Side-chain chemistry at a nanobody interface with an AsnC family regulator

A surface that mixes aliphatic side chains, glutamates and exposed backbone poses a chemical problem: a binder must cover the hydrophobic groups while replacing the hydrogen bonds that the polar ones make with water. The target here, an AsnC family transcriptional regulator from Kiloniellaceae, presents such a surface where a helix lies beside a strand. All structures and outcomes below are computed predictions, and no binding has been measured.

Target sequence: MDDIDKRIINALQRDGRLSYRALAAIVGLSTPAVSERVRRLEDLGIIQGYTVQIDRRKLGWSLTAFVRLICPQDHYQAVYRLARDQREILECHHVTGEDCFVIKLMARDVAHLEQVIERFHGIGRSISSLVLSTAQEDKPVSPV

Starting nanobody: EVQLVESGGGLVQAGGSLRLSCVASGITFSNFWLAWYRQPPGNERDWVATIAAPKTFYADSVKGRFTVSRDNAKNTLYLQMNSLEPEDTATYYCWDLNGHIWGQGTLVTVSS

Co-folded model of the target and the binder:
């Protein structure tokens, strides 16, 4: 990974719809040379795909919460199934320390959020925190 | 361990007021996530109000008429219910989200 590849990655993380022509101008290469570099980054799996950022609140998901969950190891598969199957579960991380999982959820309103959190009741003990505001998320990632 | 005990229910005329109490034990005063639910006769439990400090939330049907508050010295949450209507008739339950525990309920009957 050279400095040109790093600049390509940084630019695409900020605007994934940049044309190869626009990206070439940013990094100081010809359009074919940028196209070849982007394809190589995709083939290597460094660029895993392209998507859009969505304001979940404007889609009716007004609330976000984090759930810290402690459960026995033989309940881990139930956690994975919920995380896969429930549209309200945005992230599920198996973590070190006292908690087994940290889970990010969304919901339409408080009643719905409480229902979503209660889906963990038979699986383990949870502590939930309502997100009051988000100062930063989805920052571009620079290579080390 | 969290224990929740509701009180303050009773019979009241339409347009009247009641104050429900929910006494919590086994919790420090920080980070309550408690809710009021109600179960009308022959119906499912409905969400009424939630306090998840510093925020309070209300169902549309009670907004402006009901107020949730707390007294940290007494480890007690309140539901002040004003302008009561016959449709408010239900058993009212206090619920602790993080303790996963319900209270026993207190019956409110609003006569027309």

Numbering is sequential along each chain, and all mutations are in the binder. Initially, binder Trp33, Tyr37 and Thr50 hydrogen-bond to Glu114 on the target helix, with Trp33 also reaching across to the strand. Binder Trp47 and Phe57 cover target Val110, while the CDR3 loop meets both helix and strand. This nanobody is the current lead at the outset.

Relative to the current lead, Ala35Ser with Lys55Arg makes the predicted interaction stronger. In CDR1, Ala35 only grazes target Glu114, whereas serine hydrogen-bonds to it. In CDR2, Arg55 has less contact with target Leu132 than lysine had. A hydroxyl partner for the carboxylate is the likelier benefit, although neither mutation is tested alone. Both are carried forward.

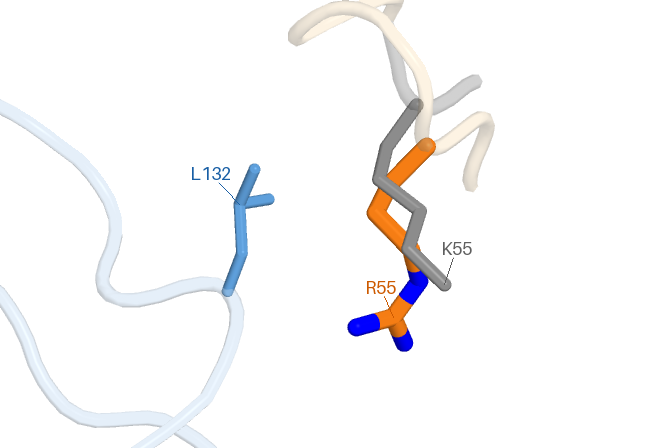
Lys55Arg beside target Leu132, with the old side chain gray, the new one orange and the target blue. Only one of the repeated predictions is pictured each time, with dashes for its possible hydrogen bonds; the text follows the consensus of the predictions, so the two can differ.

Due to Phe57Ile and Asn98Lys, the modelled interaction is severely undermined, and no reliable pose emerges. In the lead, Phe57 rests against target Leu63, Val110 and Leu130, and Asn98 hydrogen-bonds to the backbone of target Ser128. Isoleucine may underfill the hydrophobic patch, and lysine cannot reproduce the amide's geometry.

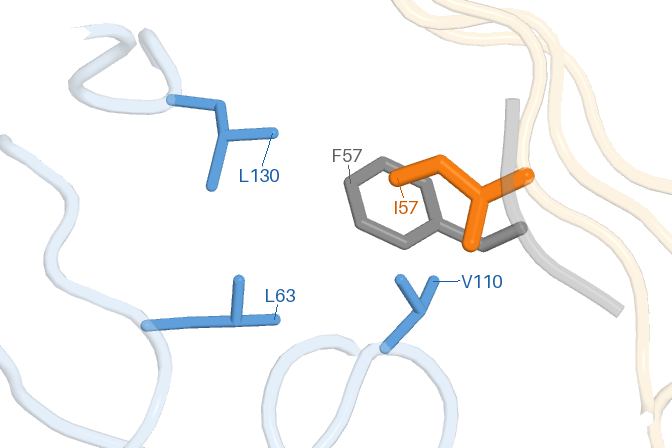
Phe57Ile among target Leu63, Val110 and Leu130.

Ser35Asn with Leu97Ile greatly weakens predicted binding, leaving the binder's placement uncertain. Asparagine may be too large where serine meets target Glu114, and isoleucine reshapes the side chain lying against target Ile117. Their effects cannot be separated.

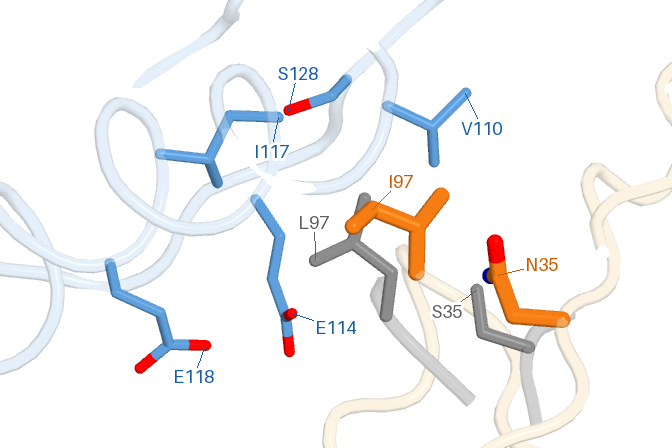
Ser35Asn and Leu97Ile near target Glu114 and Ile117.

Compared with the current lead, the design carrying Leu97Tyr and Asn98Lys is predicted to be far worse. No dependable complex forms in the model. A phenol ring may crowd target Ile117, while the amide that bonds to target Ser128 is again removed.

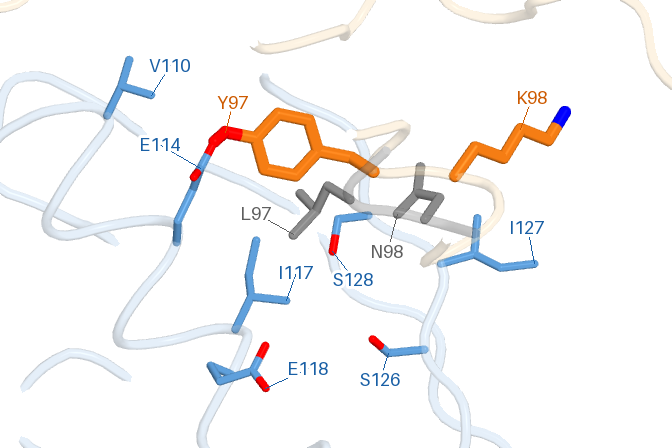
Leu97Tyr and Asn98Lys near target Ile117, Ile127 and Ser128.

Thr50Asn with Arg55Lys pushes expected binding downward. Asn50 keeps threonine's contact with target Val110, and Lys55 gains a hydrogen bond to the backbone of target Leu132, so the contacts do not explain the decline.

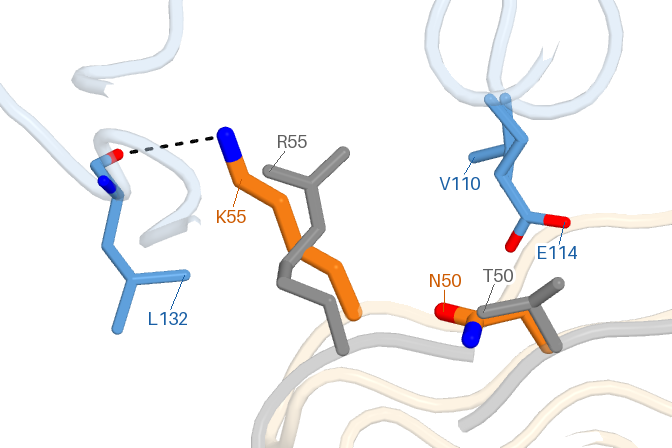
Thr50Asn and Arg55Lys with target Val110, Glu114 and Leu132.

Relative to the current lead, Trp33Ser with Asn98Gln makes the computed interaction much weaker. The indole spans target Leu113, Ile117 and Ser128 through Leu130 and bonds to Glu114; serine makes no lasting contact. Gln98 bonds to target Ser128 through its main chain. The binder shifts, losing the bonds from Ser35 and Tyr37 to target Glu114 and the contact of Pro54 with target Leu132, which suggests that the large ring helps position its neighbours.

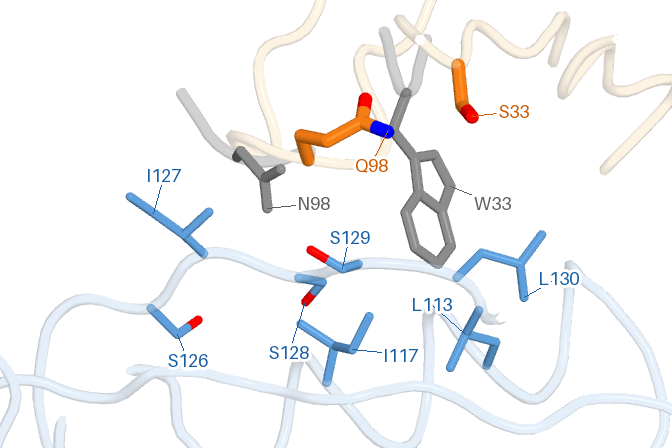
Trp33Ser and Asn98Gln with target Leu113, Ile117 and Ser126 through Leu130.

Due to Arg55Leu and Asn98Thr, the predicted interaction is undermined. Leucine settles against target Leu132, but threonine merely brushes target Ser126 and Ile127 and loses the Ser128 hydrogen bond. Binder Trp33 gains packing against target Glu114 but leaves Ser129, and binder Phe57 leaves target Leu63. The added hydrophobic contact apparently cannot repay a looser hold on the strand.

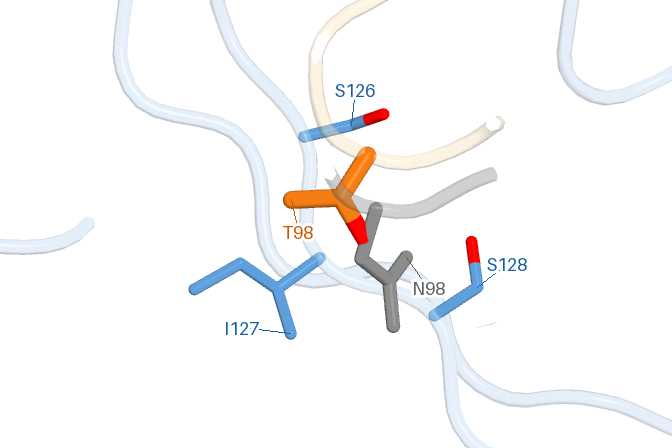
Asn98Thr beside target Ser126, Ile127 and Ser128.

Ser35Ala with Trp95Phe sharply weakens modelled binding, and the pose becomes unreliable. The pair removes a hydroxyl from beside target Glu114 and shrinks the ring covering target Glu114 and Glu118, probably leaving the helix less well enclosed.

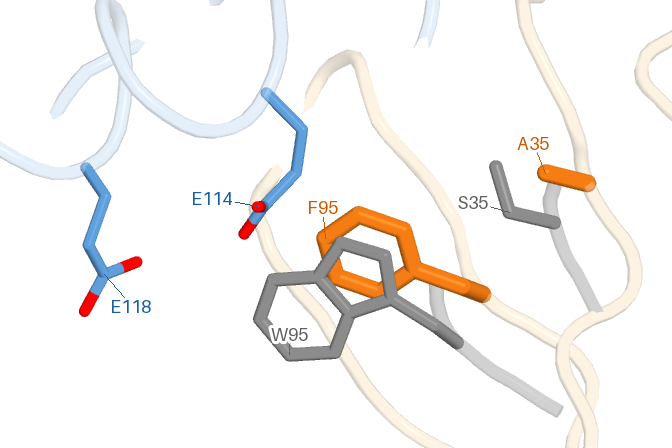
Ser35Ala and Trp95Phe near target Glu114 and Glu118.

Against the current lead, the design with Trp33Phe and Ser35Ala is computed to be far worse, with no trustworthy placement. Phenylalanine remains aromatic, but neither new side chain can donate a hydrogen bond to target Glu114, which may leave the carboxylate short of partners.

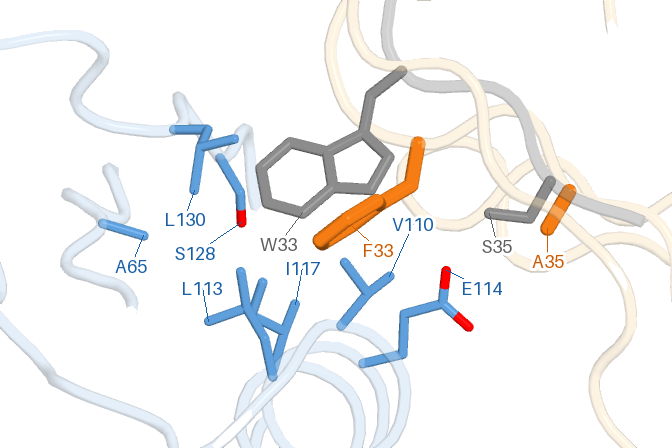
Trp33Phe and Ser35Ala near target Leu113, Glu114, Ile117 and Leu130.

Thr50Ser with Ala52Leu moves predicted binding essentially nowhere. Serine exchanges packing against target Val110 for a hydrogen bond to Glu114, and leucine makes fuller contact with target Leu130. Gains and losses may offset each other, and neither mutation is kept.

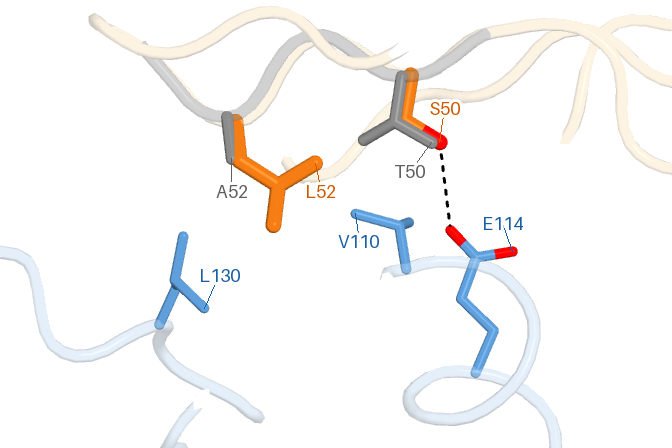
Thr50Ser and Ala52Leu with target Val110, Glu114 and Leu130.

Relative to the current lead, Ser35Met with Asn98Phe makes the expected interaction far weaker. The complex is not modelled convincingly, plausibly because bulky nonpolar groups replace the small hydrogen-bonding partners of target Glu114 and Ser128.

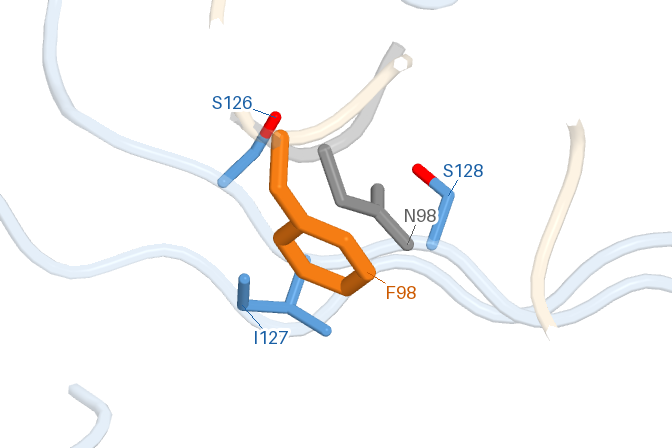
Asn98Phe, laid onto the lead's pose, beside target Ser126, Ile127 and Ser128.

Due to Ser35Pro and Trp95Met, the computed interaction is badly undermined, leaving no clear binding mode. Proline lacks the hydroxyl that meets target Glu114 and may distort the binder's backbone, while methionine offers target Glu114 and Glu118 no broad ring.

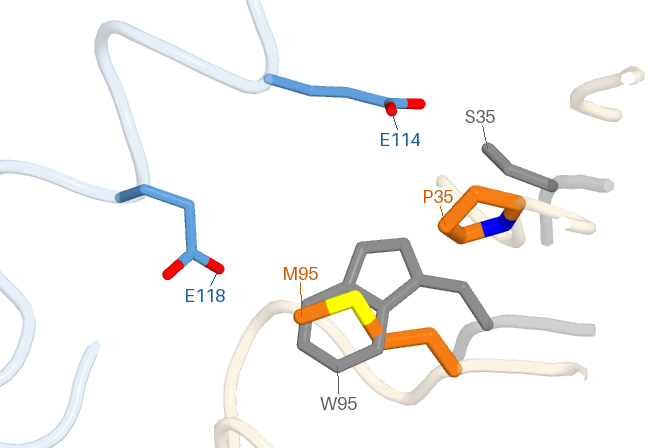
Ser35Pro and Trp95Met near target Glu114 and Glu118.

Phe32Ala with Ala52Val strengthens predicted binding. Position 32 makes no persistent target contact in either form, and valine, like alanine, only skims target Leu130. The contacts leave this gain unexplained. Both mutations join the current lead.

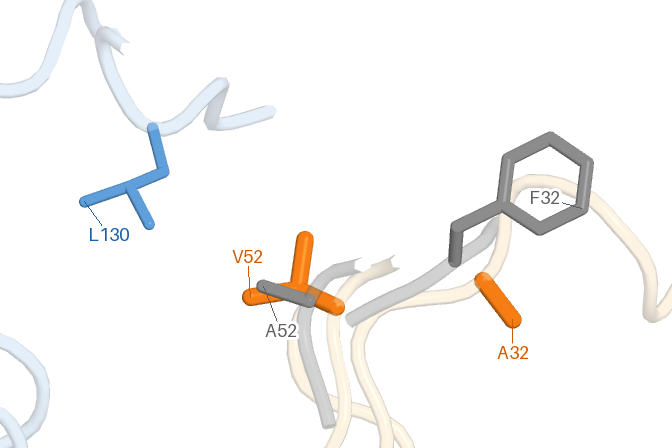
Phe32Ala and Ala52Val with target Leu130.

Compared with that lead, the design bearing Trp33Asn and Phe57Tyr is predicted to be much worse and cannot be placed with confidence. Asparagine is probably too short to bridge helix and strand, and tyrosine brings a hydroxyl to the nonpolar patch of target Leu63, Val110 and Leu130.

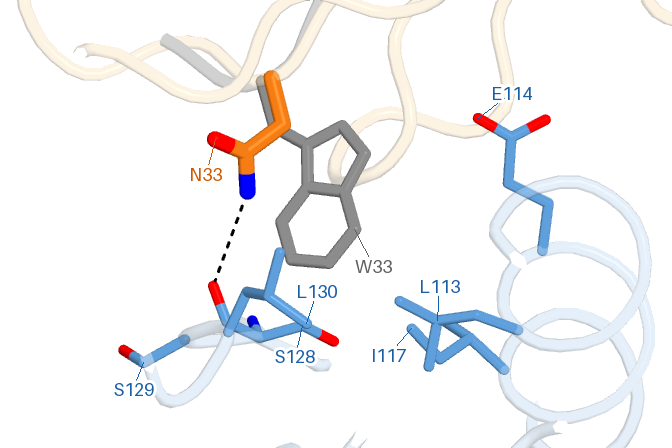
Trp33Asn among target Leu113, Glu114, Ile117 and Ser128 through Leu130.

Val52Arg with Leu97Phe pushes modelled binding steeply downward, and the pose is unresolved. Arginine introduces a long, charged chain near target Leu130, and phenylalanine a rigid ring near target Ile117. Either could obstruct close approach.

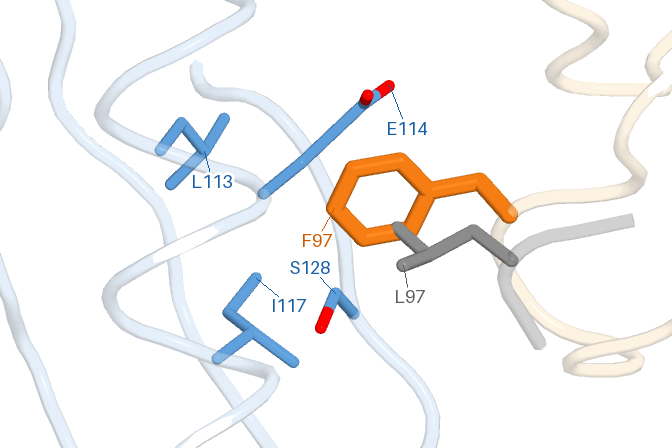
Leu97Phe near target Leu113, Glu114, Ile117 and Ser128.

Relative to the current lead, Ala53Gly with Leu97Val makes the predicted interaction stronger. Valine retains contact with target Ile117 and adds Glu114, while position 53 stays free of steady target contact. Binder Val52 and Asn98 now pack against target Leu130 and Ser128, respectively. A shorter side chain, a more flexible CDR2, or both may allow closer seating. Both mutations are kept.

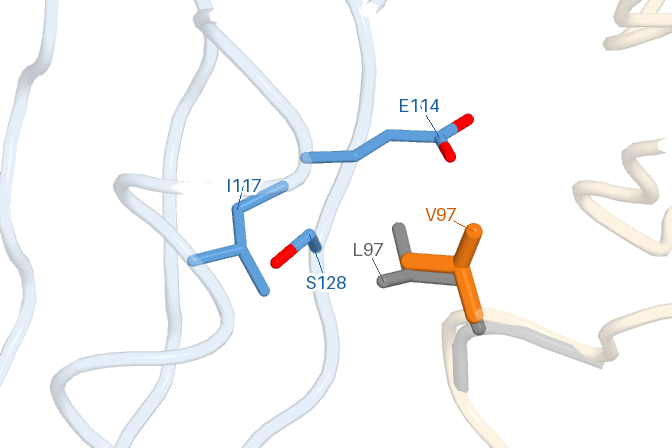
Leu97Val beside target Glu114, Ile117 and Ser128.

The best design overall combines Phe32Ala, Ala35Ser, Ala52Val, Ala53Gly, Lys55Arg and Leu97Val. It is predicted to bind far better than the starting nanobody, with a confidently modelled interface.

Final sequence: EVQLVESGGGLVQAGGSLRLSCVASGITFSNAWLSWYRQPPGNERDWVATIVGPRTFYADSVKGRFTVSRDNAKNTLYLQMNSLEPEDTATYYCWDVNGHIWGQGTLVTVSS

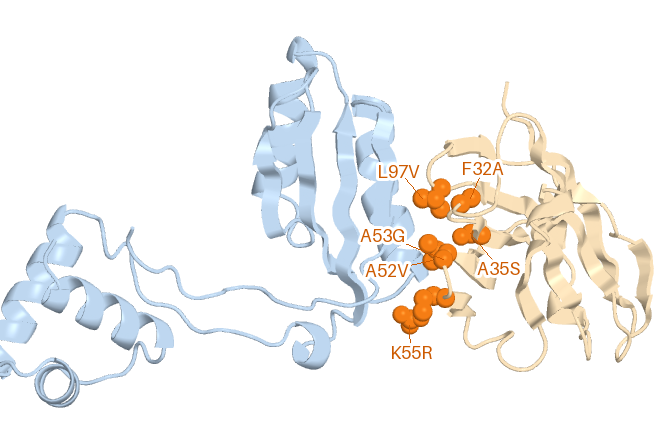
The whole final complex, with the target pale blue, the binder pale orange and the mutated side chains as orange spheres.

The predictions favor a binder that surrounds target Glu114 with hydrogen-bond donors, here Trp33, Ser35, Tyr37 and Thr50, with the indole of Trp33 also bridging helix and strand. A short amide at binder position 98 suits the backbone of target Ser128, and binder His100 supplies polar contacts to target Glu118 and His121. Around these, the aromatic rings of binder Trp47 and Phe57 cover the target's Val110 patch, compact aliphatic residues at 52 and 97 meet target Leu130 and Ile117, and binder Pro54 and Arg55 lie against target Leu132.

Because the mutations come in pairs, individual liabilities remain inferences. The predictions disfavor designs that shrink Trp33, replace Asn98 or Phe57, give up serine at 35, or put an aromatic ring at 97. They also favor keeping Trp95, although it is not among the final contacts.